# Editing a minibinder against human Hikeshi

The target was human Protein Hikeshi (HIKESHI).

Target sequence: MFGCLVAGRLVQTAAQQVAEDKFVFDLPDYESINHVVVFMLGTIPFPEGMGGSVYFSYPDSNGMPVWQLLGFVTNGKPSAIFKISGLKSGEGSQHPFGAMNIVRTPSVAQIGISVELLDSMAQQTPVGNAAVSSVDSFTQFTQKMLDNFYNFASSFAVSQAQMTPSPSEMFIPANVVLKWYENFQRRLAQNPLFW

Starting binder sequence: SDREELIELAERAALKLENALQVLARGDKEFAKHFIEYAIYLLREIEELATTPEEEEIVEQAIEAAQEALQLLEQGKPDEVEEILQEAIELLEELIQ

Modelled complex:
Amino acid sequence: MFGCLVAGRLVQTAAQQVAEDKFVFDLPDYESINHVVVFMLGTIPFPEGMGGSVYFSYPDSNGMPVWQLLGFVTNGKPSAIFKISGLKSGEGSQHPFGAMNIVRTPSVAQIGISVELLDSMAQQTPVGNAAVSSVDSFTQFTQKMLDNFYNFASSFAVSQAQMTPSPSEMFIPANVVLKWYENFQRRLAQNPLFW
Amino acid sequence: SDREELIELAERAALKLENALQVLARGDKEFAKHFIEYAIYLLREIEELATTPEEEEIVEQAIEAAQEALQLLEQGKPDEVEEILQEAIELLEELIQ
């Protein structure tokens, strides 16, 4: 259904479905994240007249989730890049001296996708700091990166019959992801537009 | 005040027309239609707040432009939609002055 990508991390394609129309990705160590890409896996489109509202959620100083609308994905615009670096500054009414016993543990944020009517989505206004990229350059980069990863990893795939008695599953050796990451970084350094 | 509320609605309507232009430029004509429809709803709210003949004329022209944009969008004429949406946005910017 959906994918979620952060630069330098593995792509997530297994959203947690928390309701019939709601999907969530966990973002650990979210304070280090500047941008998130949300995209549709091309197998199941939105129903006619519907789309996806994309939210960012982080825990406030009381541990309560704060949800902020980043923007939208639709069948006509199936991917978007959102800037989240500016959205973490509202850690509420706390000031430096009020947090004297500071133990800074990375907290987990979430990306939520709510499947809604386009009419309802058109009435919503995303937060001003979130950026929505065009389908042209950033979507093409993301798609090519996903294709590159899939093709690379698939060349190392073994059938479950070769590894276990349950032949319906495919497996990838653990080091393939690292090999892909190193190769992709090297190619980008040589030509930022090789994709 | 009525003037402050009118300006707030005009800014919001202009934003929705800009959203329509953005998604139309990327080929999402169905979502563009919904942005234009909501902009027209906001423009009718502005029409109720207009108190001067100039304000009334500007908002009327903006409504006509947005309605024409919907017709052109249904006819598959995106270049003409972009032009008339930009006209509607400029009218709203005048209203905000």
């Amino acid at each position: 259904m959906f994918g979620c990508l952060v630069a330098g991390r593995l792509v997530q394609t297994a959203a947690q479905q928390v309701a019939e129309d709601k999907f969530v990705f966990d973002l650990p160590d979210y304070e280090s994240i500047n941008h998130v890409v949300v995209f549709m896996l091309g197998t199941i489109p939105f129903p006619e007249g519907m789309g996806g509202s994309v939210y960012f959620s982080y825990p406030d100083s009381n541990g309560m989730p704060v949800w902020q609308l980043l923007g939208f994905v639709t069948n006509g615009k199936p991917s978007a890049i959102f800037k989240i670096s500016g959205l973490k500054s509202g850690e509420g009414s706390q000031h430096p001296f009020g947090a004297m016993n500071i133990v800074r543990t990375p907290s987990v944020a979430q990306i939520g996708i709510s499947v809604e009517l386009l009419d309802s989505m058109a009435q919503q206004t995303p937060v001003g700091n979130a950026a929505v990229s065009s389908v042209d350059s950033f979507t093409q980069f993301t798609q090519k990166m996903l294709d590159n990863f899939y093709n690379f990893a698939s060349s190392f795939a073994v059938s479950q019959a070769q590894m276990t008695p349950s032949p319906s599953e495919m497996f990838i050796p653990a080091n393939v992801v690292l090999k892909w990451y190193e190769n992709f970084q090297r190619r980008l350094a040589q030509n930022p537009l090789f994709w | 005040s009525d003037r402050e509320e009118l300006i707030e609605l005009a800014e919001r309507a202009a934003l929705k027309l800009e959203n329509a232009l953005q998604v139309l430029a990327r080929g999402d004509k169905e979502f563009a239609k919904h942005f234009i429809e909501y902009a027209i709803y906001l423009l009718r709210e502005i029409e109720e707040l207009a108190t001067t003949p100039e304000e009334e004329e500007i908002v009327e022209q903006a409504i006509e432009a947005a309605q024409e944009a919907l017709q052109l969008l249904e006819q598959g004429k995106p270049d003409e939609v972009e032009e008339i949406l930009q006209e509607a946005i400029e009218l709203l910017e005048e209203l905000i002055q």

All structures and binding outcomes here were computed rather than measured, so experiments might tell a different story.

## Step 1: D28->S

Binder D28, in the loop between helices 1 and 2, hydrogen-bonded to target T74 and rested against G76. With D28->S, the binder was predicted to grip the target far worse.

The model could no longer place the binder reliably. Serine is shorter than aspartate and uncharged, so it may have been unable to hold the loop against target T74. The starting design remained the parent sequence.

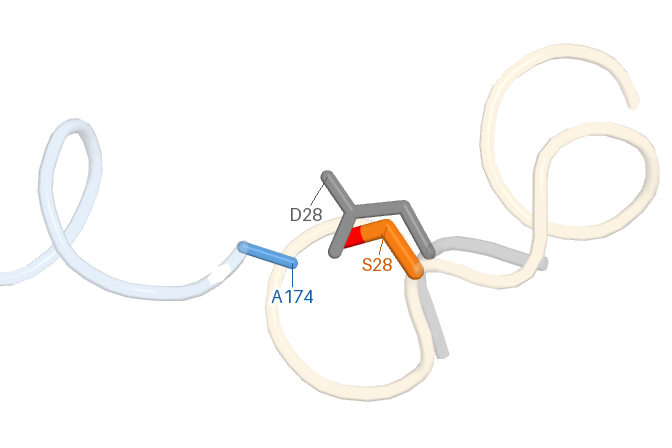
D28->S near target A174, with the old side chain gray, the new one orange and target residues blue. Here and below, any dashes link polar atoms that lie close in one sampled model; a bond that most other predictions lack is treated as absent in the text.

## Step 2: N19->I

Binder N19, on helix 1, had no consistent contact with the target. For N19->I, the model expected binding to fall sharply.

No dependable pose emerged, so contacts could not explain the loss. Isoleucine branches close to the backbone and perhaps fitted this spot poorly. The edit was dropped.

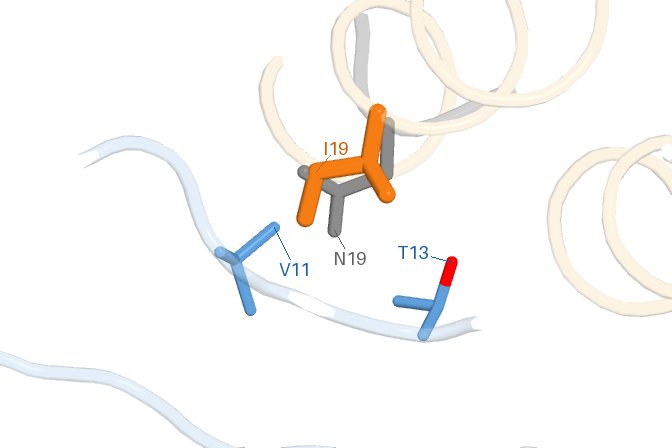
N19->I, with target V11 and T13.

## Step 3: N19->M

The same binder asparagine, with no regular partner on the target, became methionine. The N19->M variant was predicted to bind more tightly than the parent sequence.

M19 lay against target P126, suggesting that its flexible, unbranched side chain reached a nonpolar surface that asparagine left unused. This variant became the parent sequence.

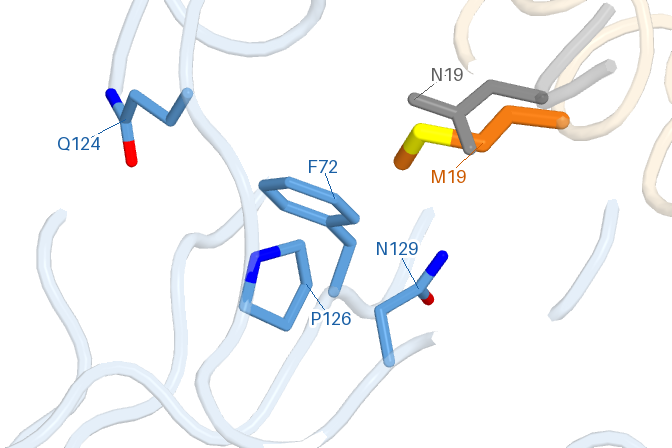
N19->M, with target F72, Q124, P126 and N129.

## Step 4: M19->L and H34->F

Binder M19 touched target P126, while binder H34, on helix 2, sat against target L118 and D119. Predicted binding after M19->L and H34->F: greatly reduced.

The binder's placement became uncertain. Leucine has less reach than methionine, and phenylalanine lacks histidine's polar atoms, but either edit or both could have been responsible. Neither was kept.

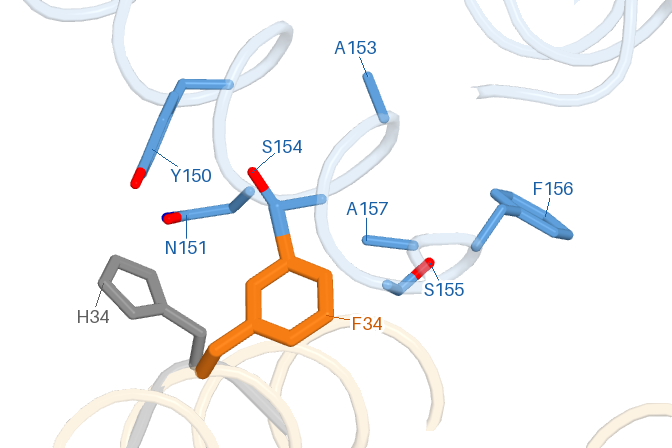
H34->F, with target residues including Y150, S154 and F156.

## Step 5: D28->N and E30->L

Binder D28 contacted target T74 and G76. Binder E30, on helix 2, hydrogen-bonded to the backbone of target G49 and leaned on L118. With D28->N and E30->L, the binder's modelled grip was far weaker.

The model found no trustworthy arrangement for the complex. Both edits removed a carboxylate, plausibly weakening the hydrogen bonding around the binder's loop, though their effects could not be separated. The parent sequence stood.

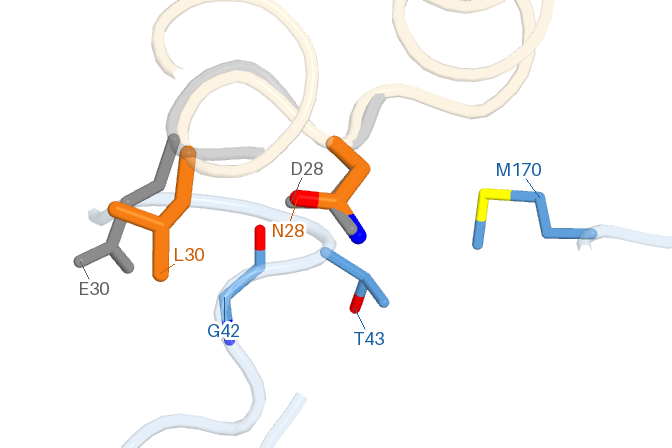
D28->N and E30->L, with target G42, T43 and M170.

## Step 6: K16->M

Binder K16, on helix 1, hydrogen-bonded to target T125 and to the backbone of A122 and Q124. For K16->M, the model expected a steep fall in binding.

The resulting pose was unreliable. Methionine is similar in length to lysine but cannot donate hydrogen bonds to backbone carbonyls, so the charged tip was probably what mattered where this target helix ends. K16 stayed.

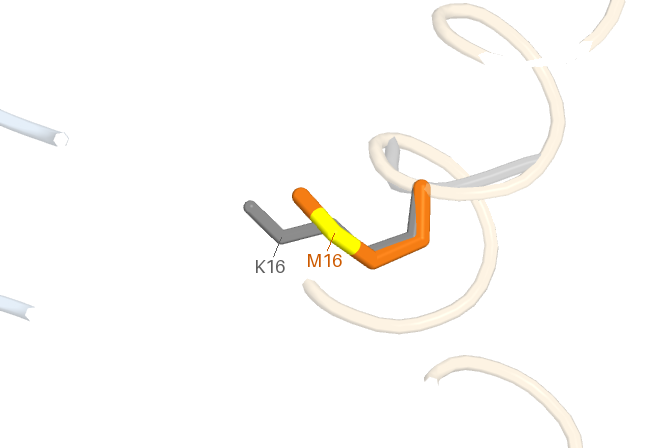
K16->M, with no target residue close enough to be drawn.

## Step 7: R26->E and H34->Y

Binder R26, on helix 1, lay against target K77, bringing positive charges together. Binder H34 touched target L118 and D119. The variant with R26->E and H34->Y was expected to bind more tightly than the parent sequence.

E26 stayed against K77 and formed a salt bridge with it, while Y34 kept histidine's partners. Turning repulsion into attraction was a plausible reason for the gain, although neither edit was tested alone. Both were carried forward.

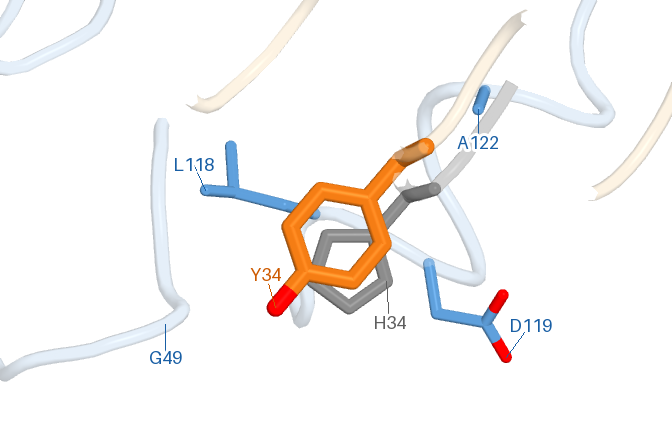
H34->Y, with target G49, L118, D119 and A122.

## Step 8: M19->F and Y38->S

Binder M19 met target P126, and binder Y38, on helix 2, rested on target Q123. Computed binding after M19->F and Y38->S: much reduced.

F19 still touched P126, while binder S38 and K16 both pressed against target A122. Position 38 no longer reached Q123. Losing the broad tyrosine ring may have been costly, or a rigid ring may have suited position 19 poorly. Both edits were discarded.

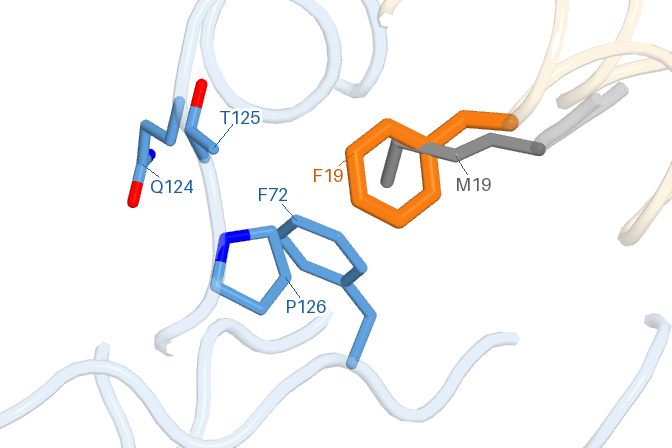
M19->F, with target F72, Q124, T125 and P126.

## Step 9: K16->T and F35->G

Binder K16 hydrogen-bonded to target A122, Q124 and T125, and binder F35, on helix 2, covered A122. With K16->T and F35->G, the binder was predicted to hold the target far less well.

No convincing pose remained. Threonine was probably too short to replace lysine, in keeping with the sensitivity seen in step 6. Glycine removes the side chain and tends to destabilize helices, so it may also have contributed. The parent sequence was unchanged.

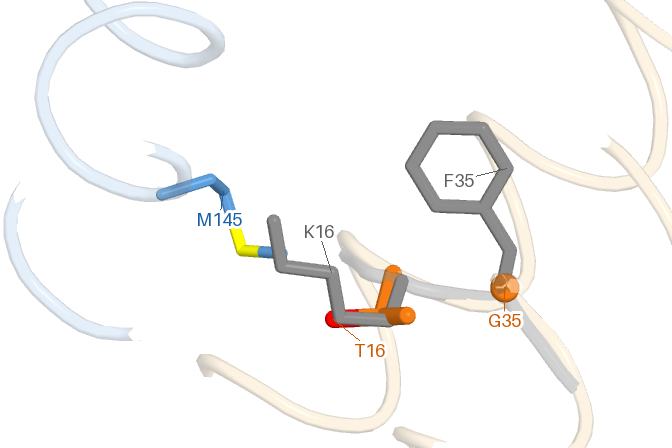
K16->T and F35->G, with target M145.

## Step 10: F35->L

Binder F35, lying over target A122, was now edited alone. For F35->L, the model expected binding to hold roughly steady.

L35 still touched A122, and binder Y38 gained contact with it too. An aliphatic side chain apparently served as well as a ring against this small nonpolar residue. With no clear gain, the parent sequence kept F35.

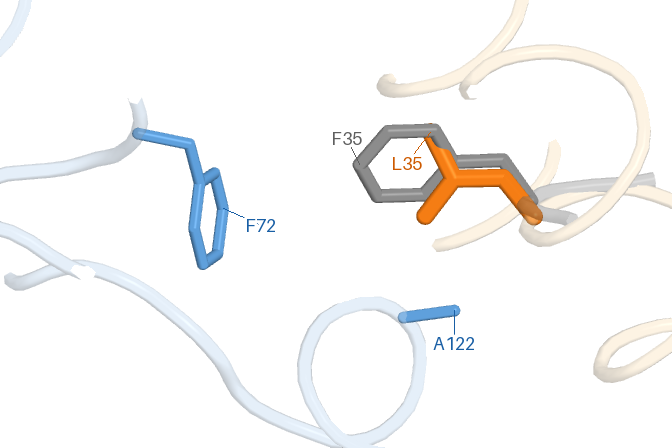
F35->L, with target F72 and A122.

## Step 11: F35->I and Y41->R

Binder F35 touched target A122, whereas binder Y41, farther along helix 2, had no lasting target contact. The variant with F35->I and Y41->R was predicted to bind more tightly than the parent sequence.

R41 formed a salt bridge with target D119, and I35 retained the A122 contact, joined by binder Y38. Binder M19 left target P126 and was now found against F72. The new charge pair was a likely contributor, but isoleucine's share was unknown, since step 10 tested only leucine. Both edits entered the parent sequence.

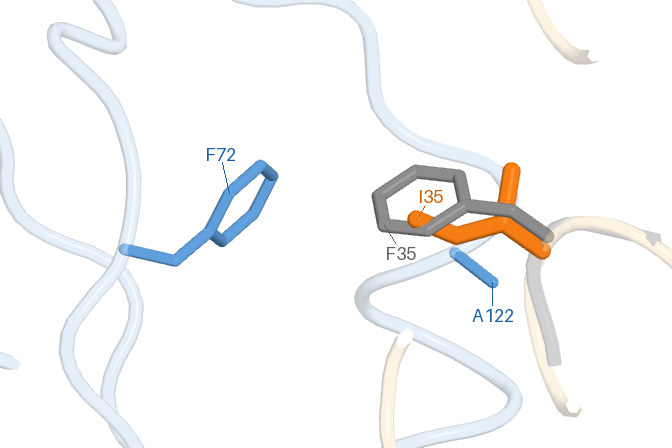
F35->I, with target F72 and A122.

## Step 12: M19->N

Binder M19, now beside target F72, was returned to asparagine. Predicted binding after M19->N: about the same.

N19 made no persistent contact, and binder Y38 lost target A122. However, binder Q22 and E26 gained hydrogen bonds to target S134, with E26 also resting against it. These may have offset the losses, suggesting that methionine's advantage in step 3 depended on the surrounding sequence. M19 was retained.

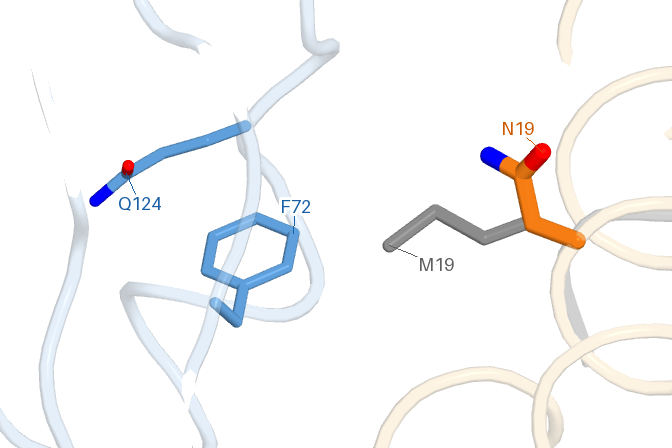
M19->N, with target F72 and Q124.

## Step 13: E26->Y

Binder E26 lay against target K77 and formed a salt bridge with it. With E26->Y, the binder was predicted to grip the target worse.

Y26 touched target K77, S133 and S134 and hydrogen-bonded to the S134 backbone, but the salt bridge was gone. Complementary charge seemed to be worth more here than broader contact. The parent sequence kept E26.

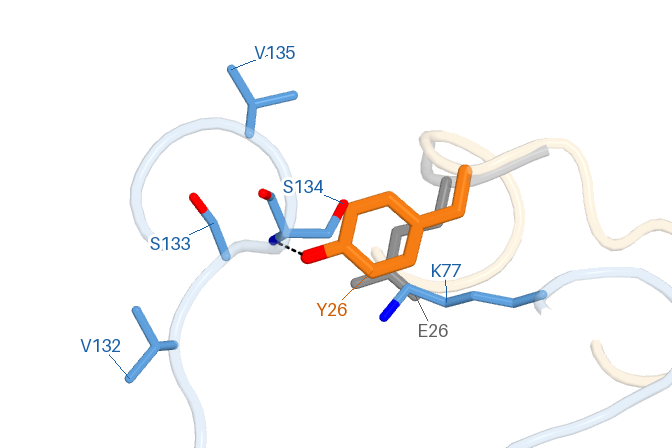
E26->Y, with target K77, V132, S133, S134 and V135.

## Step 14: E30->H and I35->L

On helix 2, binder E30 leaned on target L118 and binder I35 on target A122. For E30->H and I35->L, the model expected binding to stay about level.

H30 only grazed target E48 and L118, while L35 kept A122. Binder L15 gained contact with target T125, and binder M19 moved from target F72 back to P126. Both edits may have been tolerated, or their effects may have cancelled. Neither was carried forward.

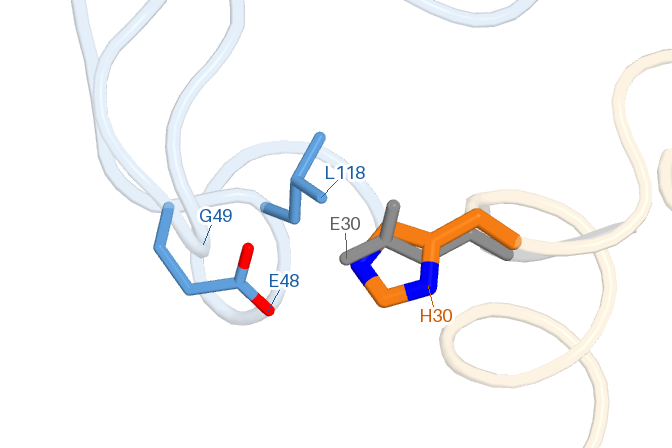
E30->H, with target E48, G49 and L118.

## The final design

The best design was the parent sequence from step 11, carrying N19->M, R26->E, H34->Y, F35->I and Y41->R. It was predicted to bind far better than the start, and its interface was modelled with confidence.

Final binder sequence: SDREELIELAERAALKLEMALQVLAEGDKEFAKYIIEYAIRLLREIEELATTPEEEEIVEQAIEAAQEALQLLEQGKPDEVEEILQEAIELLEELIQ

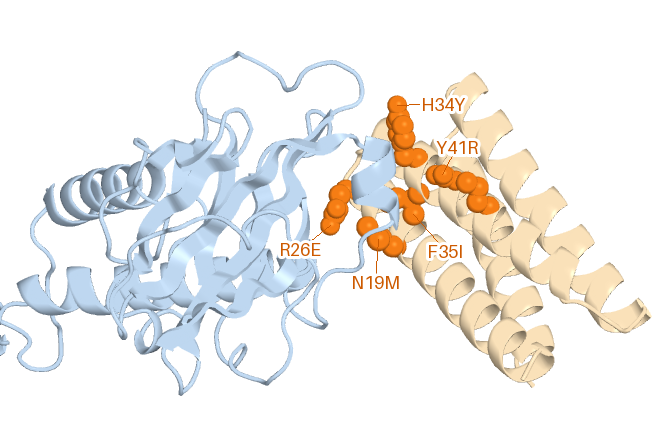
The whole final complex, with the target pale blue, the binder pale orange and the side chains that differ from the start as orange spheres.

## What Hikeshi wants from a binder

The predictions favored keeping the binder's polar anchors: lysine at 16 for the backbone of target A122 and Q124, and aspartate at 28 for target T74. They also favored complementary charges, with glutamate at 26 facing target K77 and arginine at 41 facing target D119. The case for E26 was firmer, because R41 was never tested separately.

Between these, the favored designs offered nonpolar and aromatic surfaces. Binder F31 lay against target F72, T74, L118, M121 and A122, though it was never edited and its importance was only inferred. Tyrosines at 34 and 38 lined the target helix from L118 to Q123, and phenylalanine, leucine or isoleucine served at 35. Methionine at 19 helped early, but asparagine later did about as well.

The predictions argued against methionine at 16, isoleucine at 19, serine at 28, and giving up the negative charge at 26 for extra contact. Shrinking binder position 35 to glycine or 38 to serine also looked risky, although each was tried only alongside another edit.